# Antibody swaps against major tail protein V

Our target was major tail protein V, from Gammaproteobacteria.

Target sequence: MFRGWVSSIGKAVTAKEVITRTVKVTNVGRPSMAEDRSTVTAATGMTVTPASASVVKGQSTTLTVAFQPEGVTDKSFRAVSSDKTKATVSVSGMTITVNGVAAGKVNIPVVSGNGEFAAVAEITVTAS

Starting antibody Fv: VH: QVQLQESGPGLVKPSETLSLTCTVSGFSDGFYFYHWVRQAPGKGLEWLGVIITFGMTMYNTPFTSRLTISVDTSKNQFSLKLSSVTAADTAVYYCARRDNRFSYHWGQGTLVTVSS VL: EIVLTQSPDFQSVTPKEKVTITCRASQSDSSPVHWYQQKPDQSPKLLIKHTSTLLSGIPSRFSGSGSGTDFTLTINSLEAEDAATYYCQQRHGSSRTFGQGTKLEIK

Predicted structure:
Amino acid sequence: MFRGWVSSIGKAVTAKEVITRTVKVTNVGRPSMAEDRSTVTAATGMTVTPASASVVKGQSTTLTVAFQPEGVTDKSFRAVSSDKTKATVSVSGMTITVNGVAAGKVNIPVVSGNGEFAAVAEITVTAS
Amino acid sequence: QVQLQESGPGLVKPSETLSLTCTVSGFSDGFYFYHWVRQAPGKGLEWLGVIITFGMTMYNTPFTSRLTISVDTSKNQFSLKLSSVTAADTAVYYCARRDNRFSYHWGQGTLVTVSS
Amino acid sequence: EIVLTQSPDFQSVTPKEKVTITCRASQSDSSPVHWYQQKPDQSPKLLIKHTSTLLSGIPSRFSGSGSGTDFTLTINSLEAEDAATYYCQQRHGSSRTFGQGTKLEIK
Repeated sequence: MFRGWVSSIGKAVTAKEVITRTVKVTNVGRPSMAEDRSTVTAATGMTVTPASASVVKGQSTTLTVAFQPEGVTDKSFRAVSSDKTKATVSVSGMTITVNGVAAGKVNIPVVSGNGEFAAVAEITVTAS
Repeated sequence: QVQLQESGPGLVKPSETLSLTCTVSGFSDGFYFYHWVRQAPGKGLEWLGVIITFGMTMYNTPFTSRLTISVDTSKNQFSLKLSSVTAADTAVYYCARRDNRFSYHWGQGTLVTVSS
Repeated sequence: EIVLTQSPDFQSVTPKEKVTITCRASQSDSSPVHWYQQKPDQSPKLLIKHTSTLLSGIPSRFSGSGSGTDFTLTINSLEAEDAATYYCQQRHGSSRTFGQGTKLEIK
């Protein structure tokens, strides 16, 4: 279970998956030169591309999540639909698939696994 | 300029609910992390929780059963409710807003005393 | 529950000296540490984000480092206005935890 994330949609991401991707054994108490031996690189940013897109009802489109800088150790994130009656989402790797359900506008907020970054894409679902 | 201001009762009776509102003045377009932090007199900082612009919340573990943070984007406000308070909840309560770049704006803090 | 322990709790220091404050997490975590300064009767101020990145407007005499369970804040040449209480903070699951604080006083 992913410890510590509470949202209006509940806990969707398991803590084991995040911890497994980011946990490395390091020597305790080394000075700053020990950082050359660390395998952990903390994110300083996250983006979602494109920032807006359209999708026809019954069809899908994709969004791509990227972390800054390259080589970030923890690339986990959570994506949700602000209105599942308009569009639903699923995640595979760094890709969010957005499925159009009914015409309208909907936001796809994305939060990094560490909870430090958020971004949003606006999706317009069209009838035809 | 962005300014944050805490408001609410300064005195709350034990077992009641502590309720505070933070009003954000100035332009607020964008995605922000809205935090509550408290500090008991003479003590250190304690993080309570955060709400993100679109309503996701994260709460400090000891408070998950008592704490609710909410946001009203139409009023540029976010709020804290802490139920079943005791004297241990006496503190200065700070609200804060940050963005993805860790640019912070803080309220000045408001003392809430829990006393019978 | 992960605890952040700072050392020292209190230090009286002479201007221009180098000061090192440590922050130790009770368990290993991949999360970065943030450092805050709080002067009497003021709101906290973020100095360093993500372990080592100085915020805009923070003097270059401040620096941060560390990984795993051990993190440090260094003030390379202390100035009188640096008298304050310093807190480290780290994300642990859904929580953020502050250290107990380190108070610096000027001799």

Every structure and outcome here was predicted by computation, and none was measured.

## CDR-H2 and the target's strands

Round 1 swapped HC F54Y in CDR-H2 (HC and LC denote the antibody's heavy and light chains, each numbered sequentially). Predicted affinity stayed about the same. The phenylalanine had rested on target P109, while tyrosine also reached target V120 and hydrogen-bonded to target N107. Those extra contacts brought no clear benefit, so the start remained the running best.

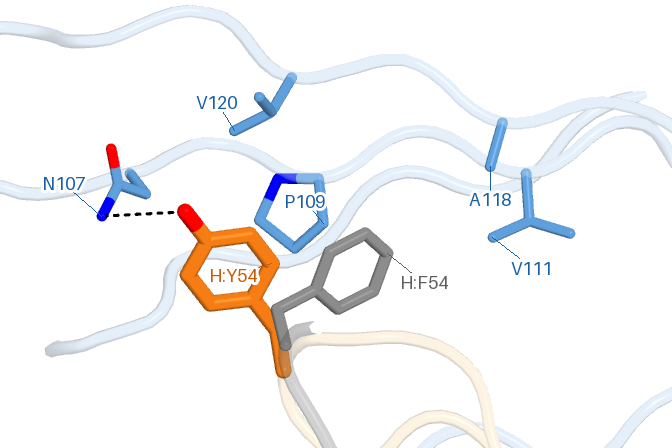
HC F54Y, with the old side chain gray, the new one orange, and target residues including N107, P109 and V120 blue. Here and below, any dashes link polar atoms that lie close in one sampled model; some don't hold up in repeat predictions, and the text doesn't count them.

## Around target N114 to A118

Round 2 paired HC N100D in CDR-H3 with LC H50G in CDR-L2, and was expected to leave affinity essentially unchanged. HC N100 had touched target F117 and hydrogen-bonded to the backbone of target A118, while LC H50 had lain against target T44 and F117. Neither replacement held a lasting contact, but the antibody docked differently, which may have offset the losses. Neither swap was kept.

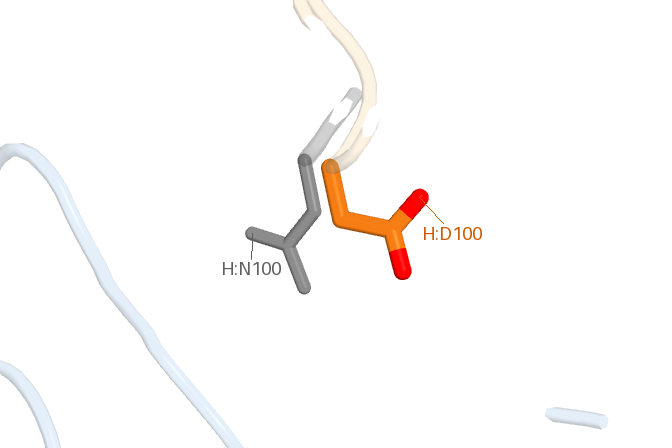
HC N100D, with the old binder laid onto the new pose and no target residue close enough to draw.

In round 3, LC R91P in CDR-L3 was predicted to stabilize the complex greatly. Arginine had touched target N114 and hydrogen-bonded to its backbone. Proline gave up that bond and, in a shifted pose, nestled against target N114 and E116. A compact, rigid ring plausibly fitted this target loop better than a long, flexible, charged side chain. This variant became the running best.

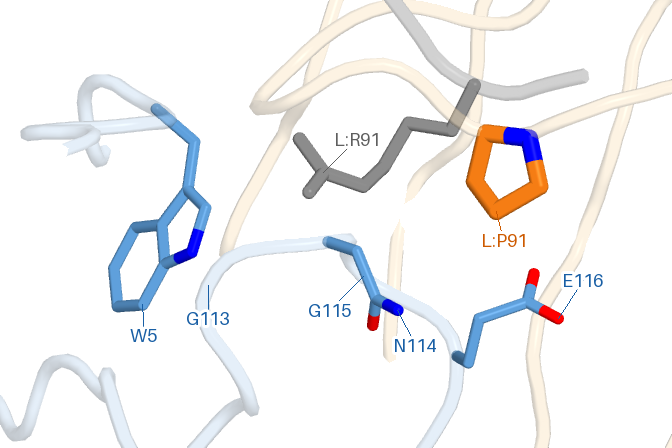
LC R91P beside target G113, N114, G115 and E116.

Round 4 combined HC M58I in CDR-H2 with HC F102N in CDR-H3. Together they were expected to reduce affinity, and both were dropped. Methionine had leaned on target W5 and G115, whereas isoleucine, in a different pose, only grazed target T14 and G115. Asparagine lost the phenylalanine's contacts with target E116 and F117. Poorer packing was a likely cause, though we could not blame either swap alone.

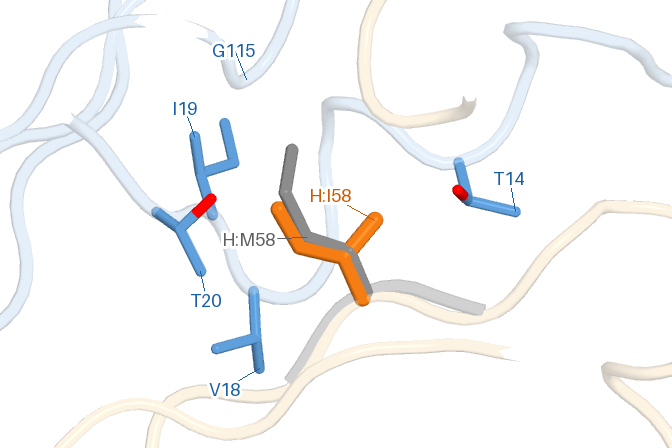
HC M58I near target T14 and G115, with the old binder laid onto the new pose.

## Back at target N107

Round 5 tried HC F54Y again, now alongside LC P91, with no appreciable change in predicted stability. Here phenylalanine already reached target N107, P109 and V120, and tyrosine added its hydrogen bond to N107. As the pose shifted, HC M56 met target R78, while HC T57 and M58 let go of target V6 and W5, respectively. Gains and losses may have cancelled, and phenylalanine stayed.

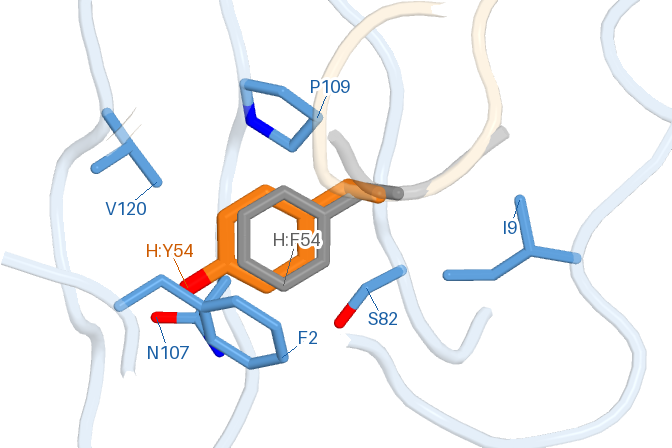
HC F54Y among target S82, N107, P109 and V120, with the old binder overlaid on the new pose.

## CDR-H3 and the target backbone

Two CDR-H3 swaps, HC R98Q and HC N100S, made up round 6 and were predicted to destabilize the complex. The original residues had hydrogen-bonded to the backbone of target E116 and A118, respectively, and neither shorter replacement kept a steady contact. HC F33 also lost target E116 and F117. New CDR-H2 contacts with target R78 and S82 apparently could not compensate, and the pair was set aside.

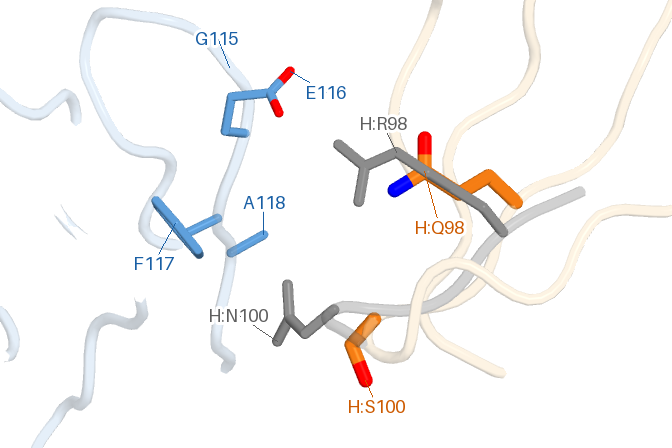
HC R98Q and HC N100S beside target G115, E116, F117 and A118.

Round 7 made the single swap HC R98Y, which was expected to reduce affinity. Tyrosine lost the bond to the backbone of target E116 and found no regular partner, and HC F102 came away from E116 too. This suggested that arginine's reach and hydrogen-bond donors suited the site better than a stiff ring. The running best kept its arginine.

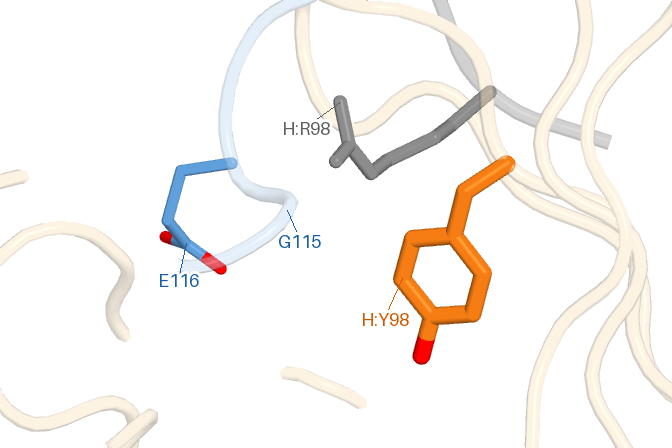
HC R98Y with target G115 and E116.

## CDR-H1 and CDR-L1

Round 8 brought HC F31L in CDR-H1 together with LC P32L in CDR-L1, a pair expected to enhance affinity. The HC leucine kept the phenylalanine's contacts with target A118 and A119 but lost V120. The LC leucine sat on target A42, as proline had. Meanwhile, CDR-H2 left target W5 and V6, and HC M56 and T57 engaged target R78.

The leucines may have fitted these small alanines better, or the shifted pose may have helped, but neither swap was tested alone. Both joined LC P91 in the running best.

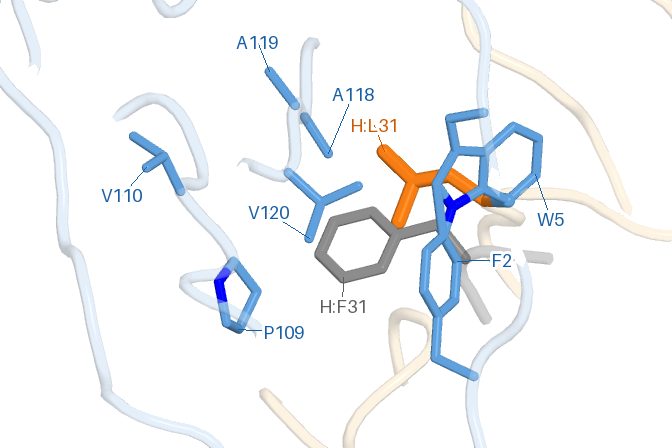
HC F31L near target A118, A119 and V120.

## Heavy-chain contacts from target R78 to A118

With HC T57R in CDR-H2, round 9 left predicted affinity about where it was. Threonine had made a backbone hydrogen bond with target R78, while arginine made no persistent contact. Elsewhere, HC R98 gained a salt bridge to target E116, perhaps balancing the loss. The swap was not carried forward.

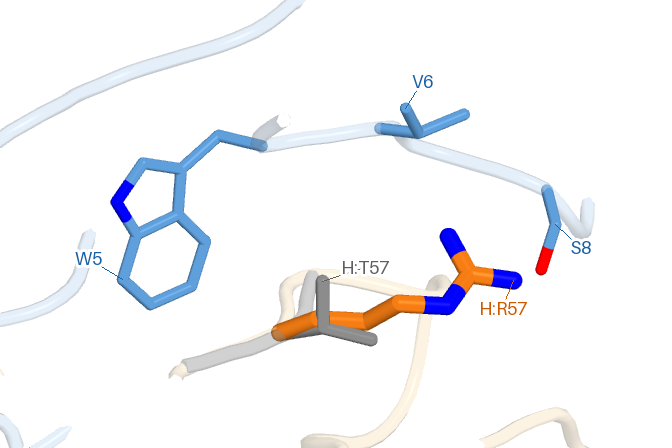
HC T57R with target W5, V6 and S8, the old binder laid onto the new pose.

HC F33N in CDR-H1, the swap of round 10, was predicted to destabilize the complex. The aromatic ring had spanned target E116, F117 and A118, and asparagine offered only a hydrogen bond to the backbone of target G115. Broad packing seemed to matter more here than that bond, even with a salt bridge gained between HC R98 and target E116. Phenylalanine was retained.

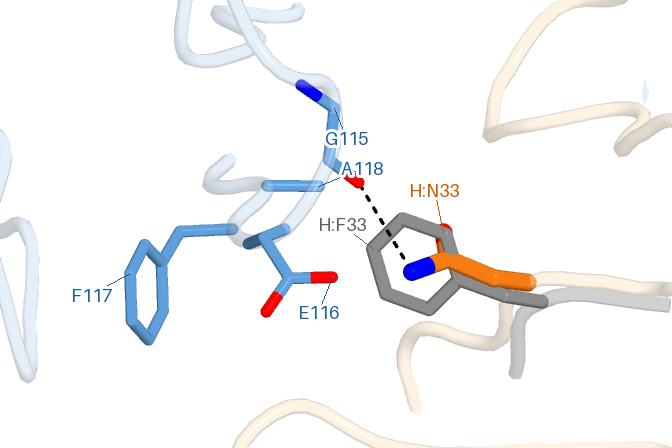
HC F33N facing target G115, E116, F117 and A118.

In round 11, HC I52Y in CDR-H2 was expected to make little difference to affinity. Isoleucine had touched target V111. Tyrosine preserved that contact, extended to target G115 and A118, and hydrogen-bonded to the G115 backbone. However, HC R98 lost its own bond to that backbone, so the larger residue may simply have traded one interaction for another. The running best stood.

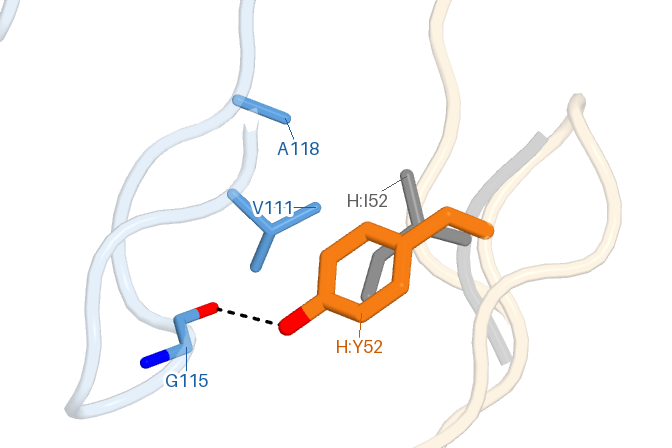
HC I52Y beside target V111, G115 and A118, with the old binder overlaid on the new pose.

## The CDR-H1 edge and CDR-H3

Round 12 introduced HC D29G in CDR-H1, and predicted stability hardly moved. Neither aspartate nor glycine consistently touched the target, which fitted a position contributing little to the interface. Aspartate stayed.

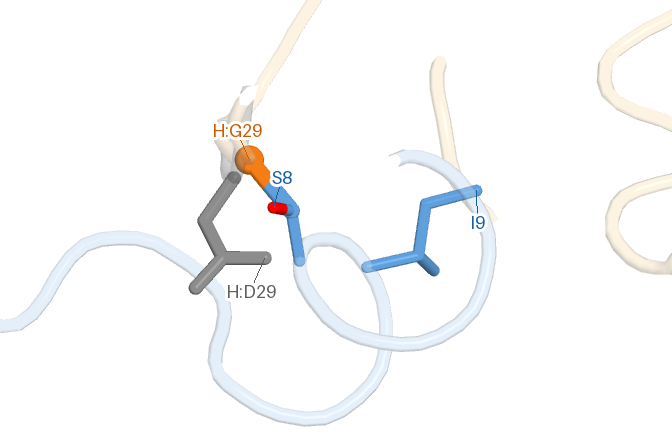
HC D29G near target S8 and I9, with the old binder laid onto the new pose.

Next door, in round 13, HC G30I was expected to reduce affinity. Glycine had made no steady contact and isoleucine merely brushed target W5, so the contacts did not explain the result. Perhaps the loop needed a backbone shape that glycine adopts more easily. The swap was discarded.

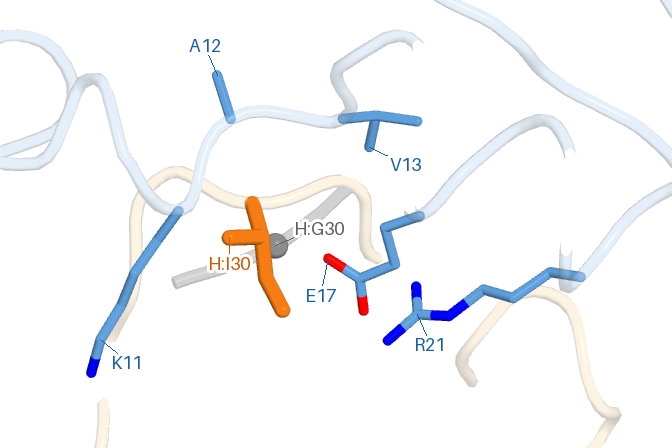
HC G30I with target K11, A12, V13, E17 and R21, the old binder overlaid on the new pose.

Round 14 joined HC G30A to HC R98D, and the combination was predicted to destabilize the complex. Alanine, like glycine, had no lasting partner. Aspartate lost the arginine's bonds to the backbone of target G115 and E116, and its negative charge may have been unwelcome near E116. That agreed with the earlier losses at HC position 98, although removing the glycine could also have contributed. Neither swap was kept.

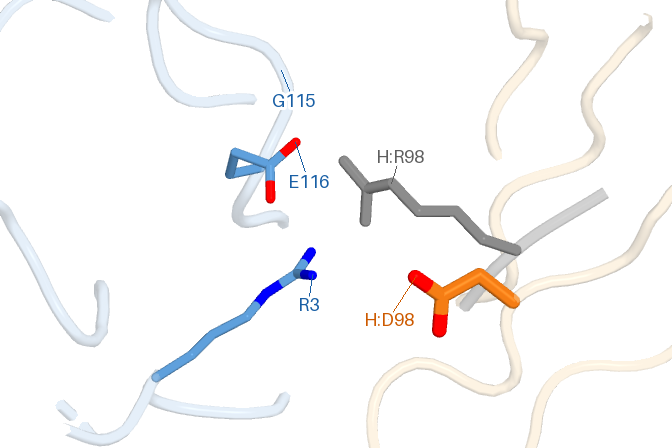
HC R98D with target R3, G115 and E116.

## The interface as a whole

The best design overall came from round 8. It carried LC R91P, HC F31L and LC P32L, and was predicted to form a far more stable complex than the start.

Its sequence: VH: QVQLQESGPGLVKPSETLSLTCTVSGFSDGLYFYHWVRQAPGKGLEWLGVIITFGMTMYNTPFTSRLTISVDTSKNQFSLKLSSVTAADTAVYYCARRDNRFSYHWGQGTLVTVSS VL: EIVLTQSPDFQSVTPKEKVTITCRASQSDSSLVHWYQQKPDQSPKLLIKHTSTLLSGIPSRFSGSGSGTDFTLTINSLEAEDAATYYCQQPHGSSRTFGQGTKLEIK

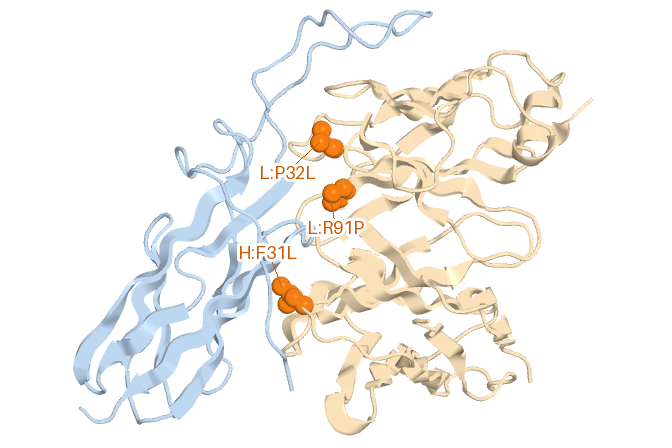
The whole final complex, with the target pale blue, the binder pale orange, and side chains that differ from the start as orange spheres.

So what did this target want from a binder? The predictions favored close packing around target N114 to A118, most clearly from a compact proline at LC 91 and an aromatic ring at HC 33. They also favored a long hydrogen-bond donor, arginine, at HC 98 to reach the target backbone. Leucines at HC 31 and LC 32, both resting on target alanines, were favored as a pair.

Other positions supported the modelled interface, though their individual worth was less certain. Hydrophobic HC I52, F54 and M56 covered the strand surface around target V80, P109 and V111, while HC M58 and F102 lay against the loop from target N114 to E116. HC N100 bonded to the backbone of target A118, and LC H34 and R96 gave target E116 a hydrogen bond and a salt bridge.

The predictions argued against replacing HC R98, trading the ring at HC 33 for a small polar group, or putting a bulky residue in place of HC G30. Extra hydrogen bonds from tyrosines in CDR-H2 brought no clear predicted gain.